# Variants of a minibinder against a polymerase beta nucleotidyltransferase domain

The target is a polymerase beta nucleotidyltransferase domain-containing protein from Bacteria candidate phyla.

Target sequence: MEKTDIEEKINEIKNRIVREYKPEKIILFGSYAWGEPHKDSDFDFFIIKDTQTPSLKRIEEVDRIFSRREFPMDFLVYTPEQVENRLKIGDLFVKDILTNGKVLYEAGR

Starting binder sequence: SARERRVRVAGNKLHEKLLAAVEDDPNSPASKRLKRKARVMVKRAKRVGPPLAALAAAIQALINQ

A model of the two together, with the target as the first chain:
Amino acid sequence: MEKTDIEEKINEIKNRIVREYKPEKIILFGSYAWGEPHKDSDFDFFIIKDTQTPSLKRIEEVDRIFSRREFPMDFLVYTPEQVENRLKIGDLFVKDILTNGKVLYEAGR
Amino acid sequence: SARERRVRVAGNKLHEKLLAAVEDDPNSPASKRLKRKARVMVKRAKRVGPPLAALAAAIQALINQ
Repeated sequence: MEKTDIEEKINEIKNRIVREYKPEKIILFGSYAWGEPHKDSDFDFFIIKDTQTPSLKRIEEVDRIFSRREFPMDFLVYTPEQVENRLKIGDLFVKDILTNGKVLYEAGR
Repeated sequence: SARERRVRVAGNKLHEKLLAAVEDDPNSPASKRLKRKARVMVKRAKRVGPPLAALAAAIQALINQ
């Protein structure tokens, strides 16, 4: 898959999430954002959504937008409060995503 | 290091999915499948060493539920 096709695919996924889920922010992380993707690499999306829905249900809601056969995609869905709390306790994973991830969408921008 | 970052990403992704599944039902088929993957991930994280020790411990705690 050529670089241009990968970028178009990422943009298509982002646009569907924005339209169907209406999150506050979408960040690409992992190999497609940071380095050396290979044929079987997942597109890793970190989604920030202000919601009262439990964590398992959030992932299911986003998964439901896509057929399981479309792409190797992986979603994490945090609330803004969860992001704030993880940064306060020094969570390196969340810090790395927010610092070095590629912001694909931010509401109000 | 590149290996540490890759294992941290994979481990944290698995940790979040396992947490969500275990909170729902620690004995569901999904939880059992994720626990099997989690045991492998704990070994990978321990091989990296101290930077991932807390992650390995957190995952192990969910396996034990």

All structures and effects on binding described here come from calculation, and none has been measured in an experiment.

## 1. R to E at position 3

Replacing R with E at position 3, near the start of the binder's first helix, leaves predicted binding about the same. Neither side chain keeps in touch with the target, which probably explains why the charge reversal is tolerated. The starting design remains the parent sequence, the best so far and the basis for the next variant.

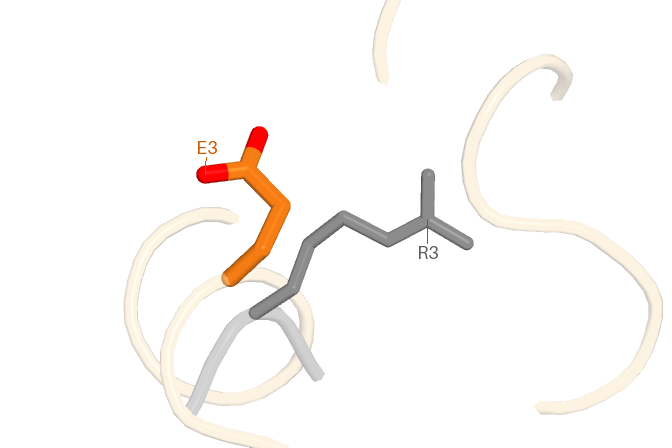
R to E at binder position 3, with the old side chain in gray and the new one in orange; target residues, blue in these close-ups, are too distant to appear here. Each close-up shows one of several predicted models, with close polar atoms joined by dashes; the text follows the consensus of the predictions, so the two can differ.

## 2. D to E at position 24

The mutation of D to E at position 24, in helix 1, is computed to be neutral. D24 has no consistent partner, and the longer glutamate only grazes target L56. Elsewhere, binder R6 comes to rest against target H38, while binder E16 stops packing against target Y78. The mutation is not kept.

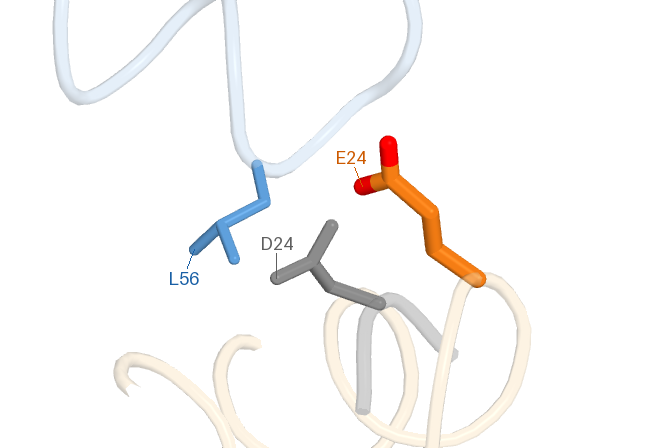
D to E at binder position 24, with target L56.

## 3. D to W at position 24

Changing D to W at the same position has no appreciable effect on predicted binding. Unlike the aspartate, the large indole ring lies against target P54, L56 and K57. Added contact alone therefore does not ensure a better design, and the parent sequence keeps D24.

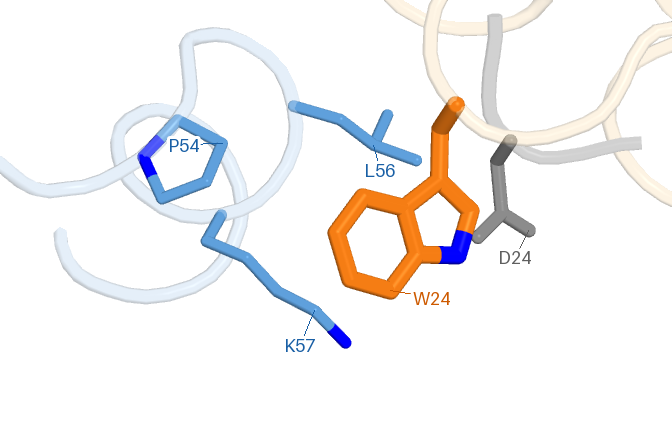
D to W at binder position 24, with target P54, L56 and K57.

## 4. E to A at position 16

The mutation of E to A at position 16, in helix 1, is predicted to boost binding. The glutamate forms a salt bridge with target R86 and both hydrogen bonds to and packs against target Y78. Alanine gives these up and sits against target L76. Binder K17 also gains contact with L76, while packing is lost between binder V9 and target F29 and between binder A20 and target L56.

A small nonpolar residue may let the helix settle against the leucine, and the polar contacts of glutamate may not have repaid the cost of taking its charge out of water. A16 enters the parent sequence.

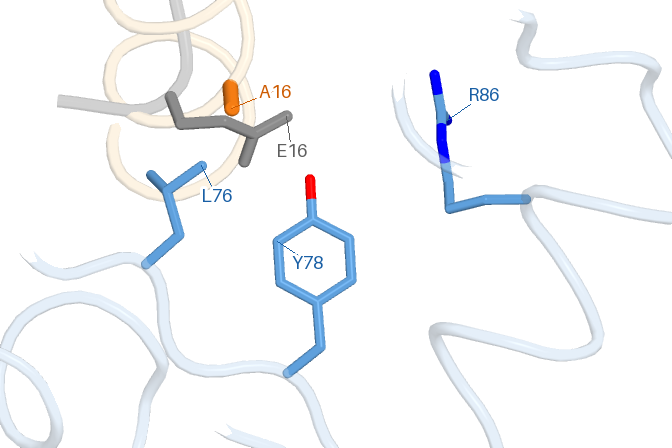
E to A at binder position 16, with target L76, Y78 and R86.

## 5. N to Y at position 12

The calculation disfavors N to Y at position 12, in helix 1. Both side chains lie against target F93, so the aromatic ring adds no new packing partner. Binder K17 loses its contact with target L76, and binder A20, now against target S55 and L56, takes over from binder A21 at L56. These shifts suggest that the bulkier residue nudges the helix out of place. N12 stays.

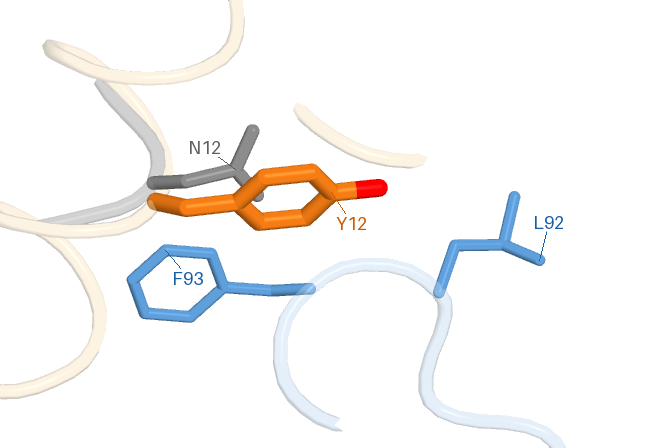
N to Y at binder position 12, with target L92 and F93.

## 6. V to R at position 9

Exchanging V for R at position 9, in helix 1, is predicted to diminish binding severely. Valine makes only slight contact with target W34, and with arginine the binder can no longer be placed reliably on the target. A long, charged side chain plausibly fits poorly at this partly aromatic site, although no specific clash can be established. The variant is set aside.

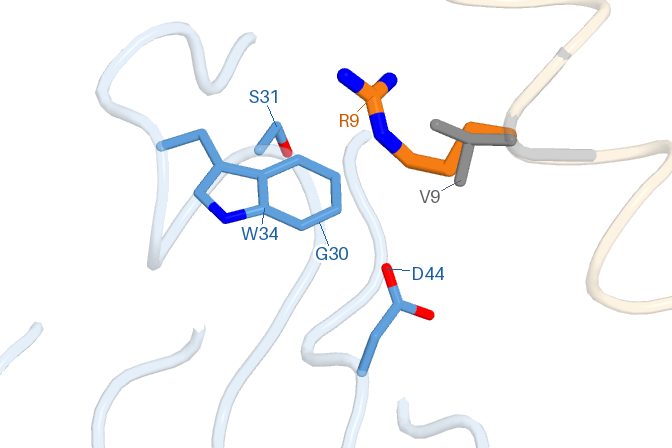
V to R at binder position 9, with the variant laid onto the parent's pose beside target G30, S31, W34 and D44.

## 7. D to R at position 24

The mutation of D to R at position 24 is computed to be unfavorable. In the current parent, the aspartate brushes target P54, whereas arginine makes only glancing contact with target L56 and E60. Binder A21 loses its packing against target L56, and binder A20 moves against target S55 and L56.

Position 24 faces the beginning of a target helix, where exposed backbone NH groups tend to disfavor a positive charge. That may be why arginine fares worse while glutamate and tryptophan are tolerated in the starting design. D24 is retained.

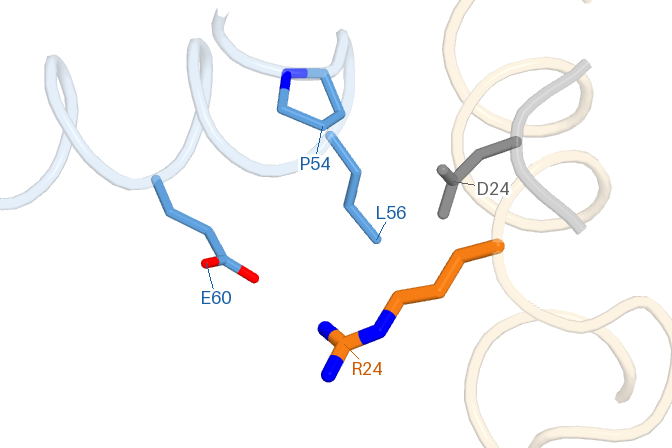
D to R at binder position 24, with target P54, L56 and E60.

## 8. K to Q at position 13

Replacing K with Q at position 13, in helix 1, is predicted to diminish binding. The lysine forms salt bridges with target D42, D44 and D74 and packs against target F29, D44 and D74. With glutamine, the binder adopts a different pose in which residue 13 merely skims target L56. A neutral amide cannot balance the clustered negative charges, so the mutation probably removes an anchor. K13 stays.

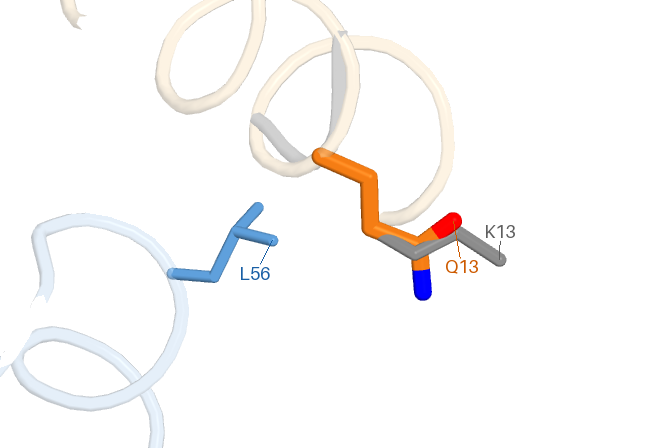
K to Q at binder position 13, with the parent binder laid onto the new pose beside target L56.

## 9. E to M at position 23

Predicted binding is essentially unchanged by E to M at position 23. This site lies late in helix 1, and neither residue engages the target in a lasting way, so the added hydrophobic surface appears to go unused. The mutation is not carried forward.

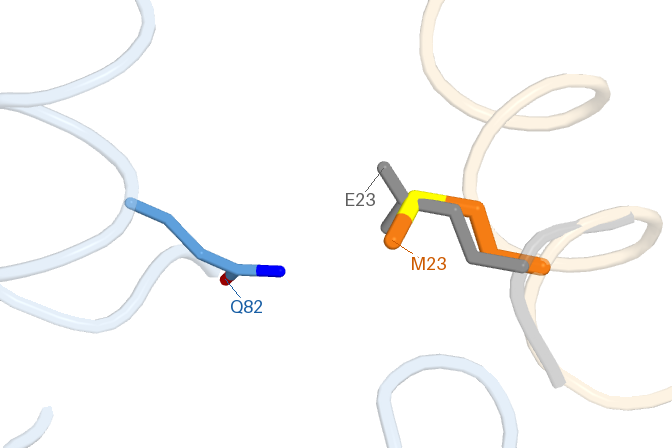
E to M at binder position 23, with target Q82.

## 10. P to R at position 29

The calculation is indifferent to P to R at position 29, in helix 2. Proline and arginine differ greatly in flexibility and charge, but neither has a stable target partner here. The parent sequence is unchanged.

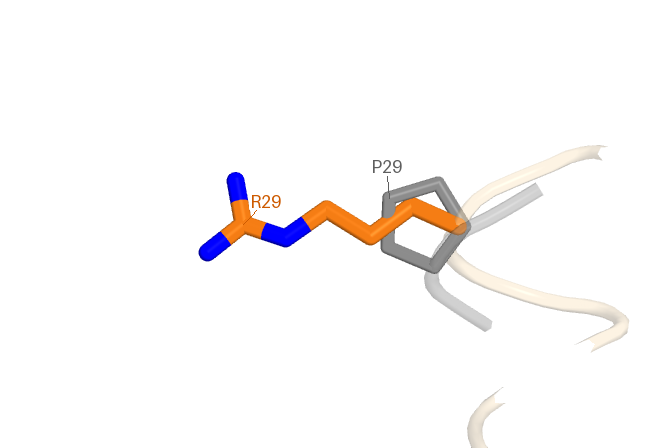
P to R at binder position 29, with no target residue near enough to draw.

## 11. A to P at position 54

Changing A to P at binder position 54, in helix 3, is computed to make little difference. Both residues lack sustained contact with the target. Proline often destabilizes helices, and this result says little about its effect on the binder's own folding. A54 is kept.

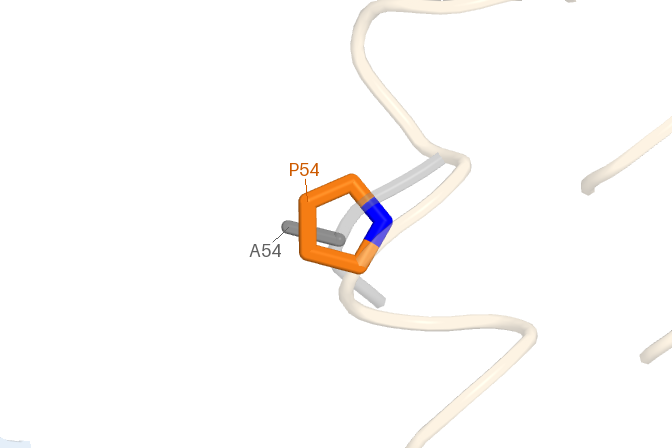
A to P at binder position 54, with no target residue near enough to draw.

## 12. V to L at position 9

The mutation of V to L at position 9 is strongly favored by the calculation. Where valine only grazes target W34, leucine packs against target F29 and G30. Its extra carbon probably gives it the reach to cover the phenyl ring and the backbone left exposed by glycine. Together with the arginine variant, this suggests that added length helps here when the side chain is nonpolar and moderate in size. L9 joins A16 in the parent sequence.

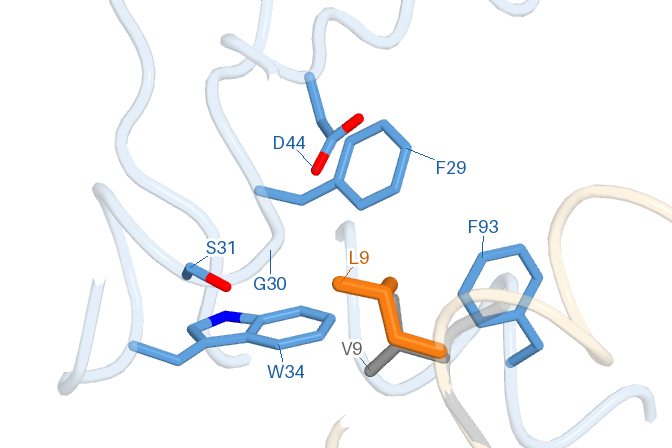
V to L at binder position 9, with target F29, G30, S31, W34, D44 and F93.

## 13. K to H at position 13

Substituting H for K at position 13 is computed to be highly unfavorable. The parent's lysine pairs with target D42, D44 and D74, whereas the variant yields no dependable binding pose. Histidine is shorter and mostly uncharged at neutral pH, which likely makes it a poor partner for the aspartates. The variant is dropped.

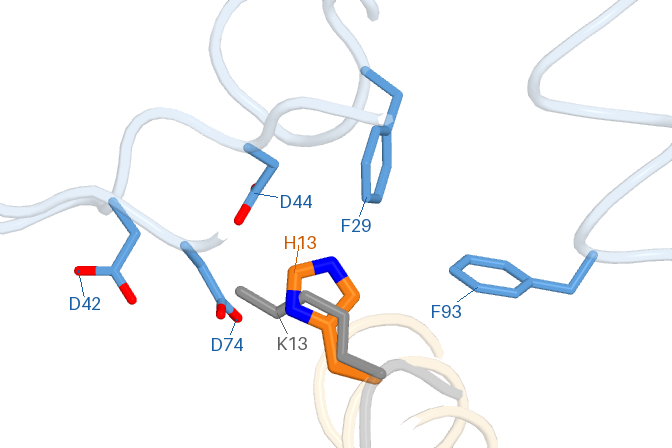
K to H at binder position 13, with target F29, D42, D44, D74 and F93.

## 14. A to Y at position 30

With A to Y at position 30, in helix 2, predicted binding stays about level. Tyrosine turns a marginal contact with target L56 into full packing. Binder A16 also gains a backbone hydrogen bond to target Y78 and contact with target F93. However, binder K17 no longer packs against target I59, nor binder A21 against target L56. The gains and losses may cancel, and A30 remains.

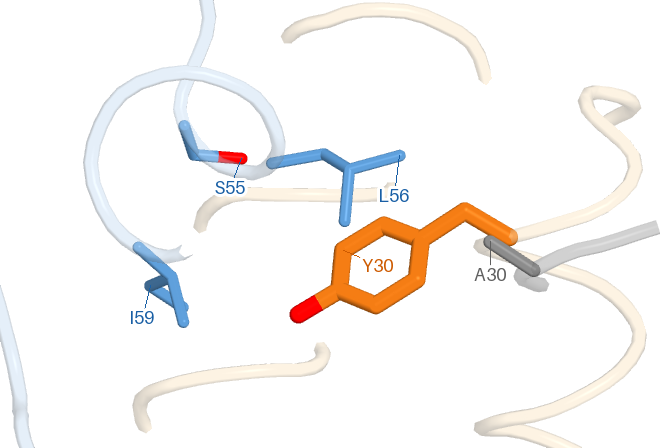
A to Y at binder position 30, with target S55, L56 and I59.

## 15. K to A at position 13

The calculation strongly disfavors K to A at position 13. Alanine lacks both the charge that pairs with the target's aspartates and the long chain that lies against target F29. As with glutamine, the binder shifts to another pose, leaving residue 13 in faint contact with target L56. The lysine thus appears to help set the binder's orientation, and it is retained.

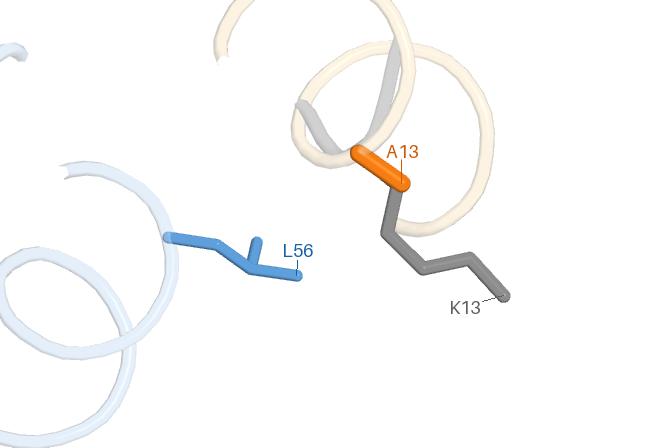
K to A at binder position 13, with the parent binder laid onto the new pose beside target L56.

## 16. K to A at position 17

The mutation of K to A at position 17, one turn further along helix 1, is predicted to diminish binding. K17 lies across target I59 and L76 and forms a salt bridge with target D74, while alanine only brushes target L56. Lysine seems to suit this mixed surface by offering both a hydrocarbon stem and a charged tip. The penalty is smaller than for alanine at position 13, and K17 stays.

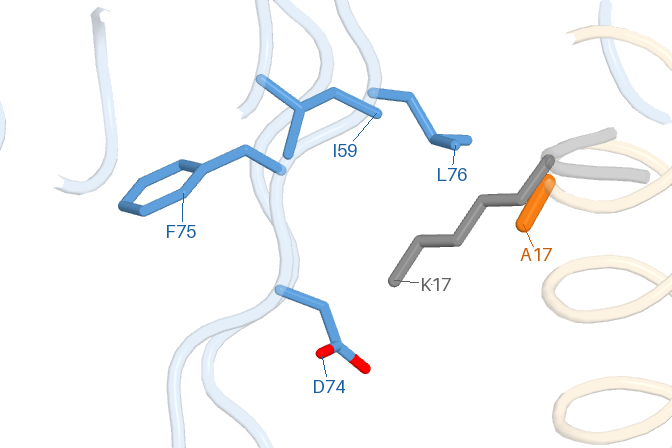
K to A at binder position 17, with target I59, D74, F75 and L76.

## 17. S to Q at position 1

Exchanging S for Q at position 1 is neither favored nor disfavored by the calculation. The residue sits in the loop at the binder's amino terminus and makes no persistent target contact in either form. The parent sequence keeps S1.

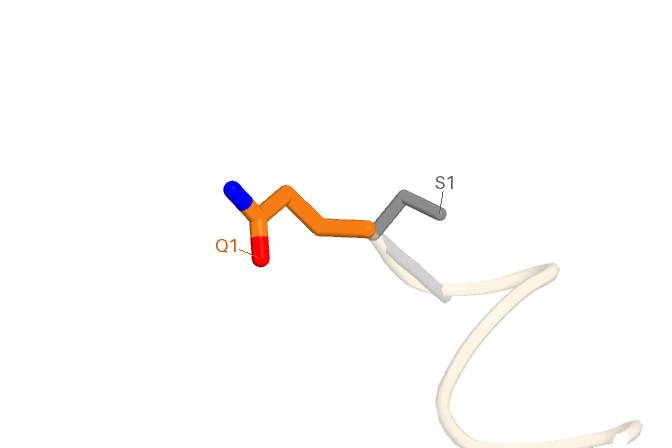
S to Q at binder position 1, with no target residue near enough to draw.

## 18. K to Y at position 13

Replacing K with Y at position 13 is predicted to diminish binding sharply. The lysine's salt bridges to target D42, D44 and D74 are no longer possible, and the modelled pose is too uncertain to assign new contacts. Tyrosine could in principle pack against target F29, but like the other replacements tried here it lacks a dependable positive charge. The variant is not kept.

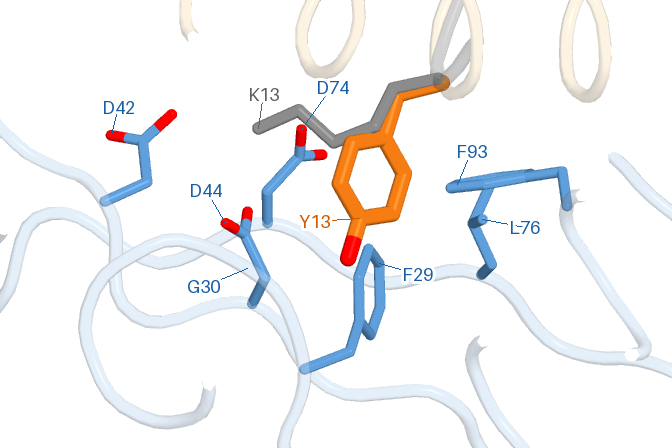
K to Y at binder position 13, with the variant laid onto the parent's pose among target residues including F29, D42, D44 and D74.

## 19. A to G at position 20

The mutation of A to G at position 20, in helix 1, is computed to be favorable. Both residues only skim target S55, so the contacts do not explain the gain. Removing the methyl group might ease a close approach to the target, although glycine usually costs some helix stability. G20 is carried forward.

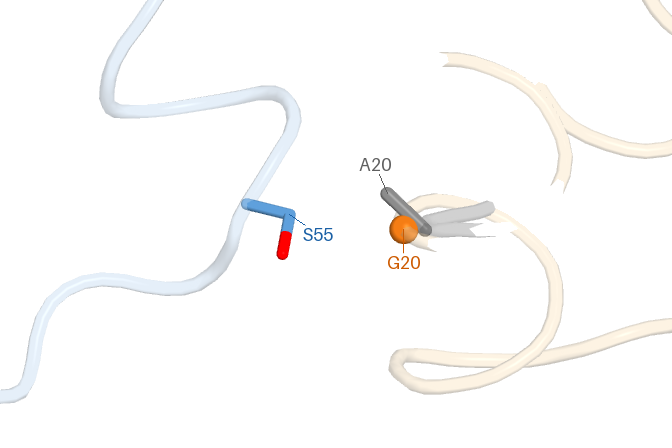
A to G at binder position 20, with target S55.

## Final design and target preferences

The best design combines V to L at position 9, E to A at position 16 and A to G at position 20. The calculation favors it by a large margin over the starting design, and its interface is predicted with confidence.

Final binder sequence: SARERRVRLAGNKLHAKLLGAVEDDPNSPASKRLKRKARVMVKRAKRVGPPLAALAAAIQALINQ

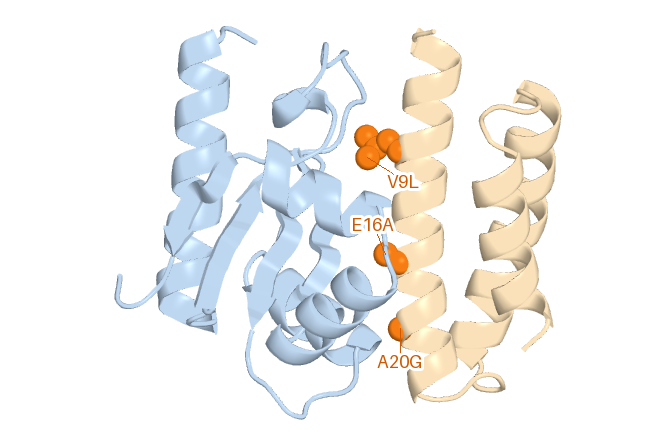
The whole final complex, with the target in pale blue, the binder in pale orange and the side chains that differ from the start as orange spheres.

The predictions favor an interface carried mainly by helix 1, with lysines facing the target's acidic cluster. Binder K13 pairs with target D42, D44 and D74 and tolerates none of the replacements tried. Binder K17 supports it at D74 while covering target I59 and L76.

Around these charges, the calculation prefers closely fitting side chains: leucine at position 9 against target F29 and G30, asparagine over tyrosine at 12 against target F93, alanine at 16 against target L76, and glycine at 20 near target S55. Binder D24 packs against target P54 and hydrogen bonds to the backbone of target S55 and L56 in the final model, and no replacement tried improves on it. Binder L19 rests against target R86, and binder A21 and L34 against target L56, although no variant tests these positions.

The predictions argue against removing either lysine, placing arginine at position 9 or 24, or putting a bulky ring at 12 or glutamate at 16. They offer no clear reward for extra aromatic contact with target L56 or for the mutations outside the interface.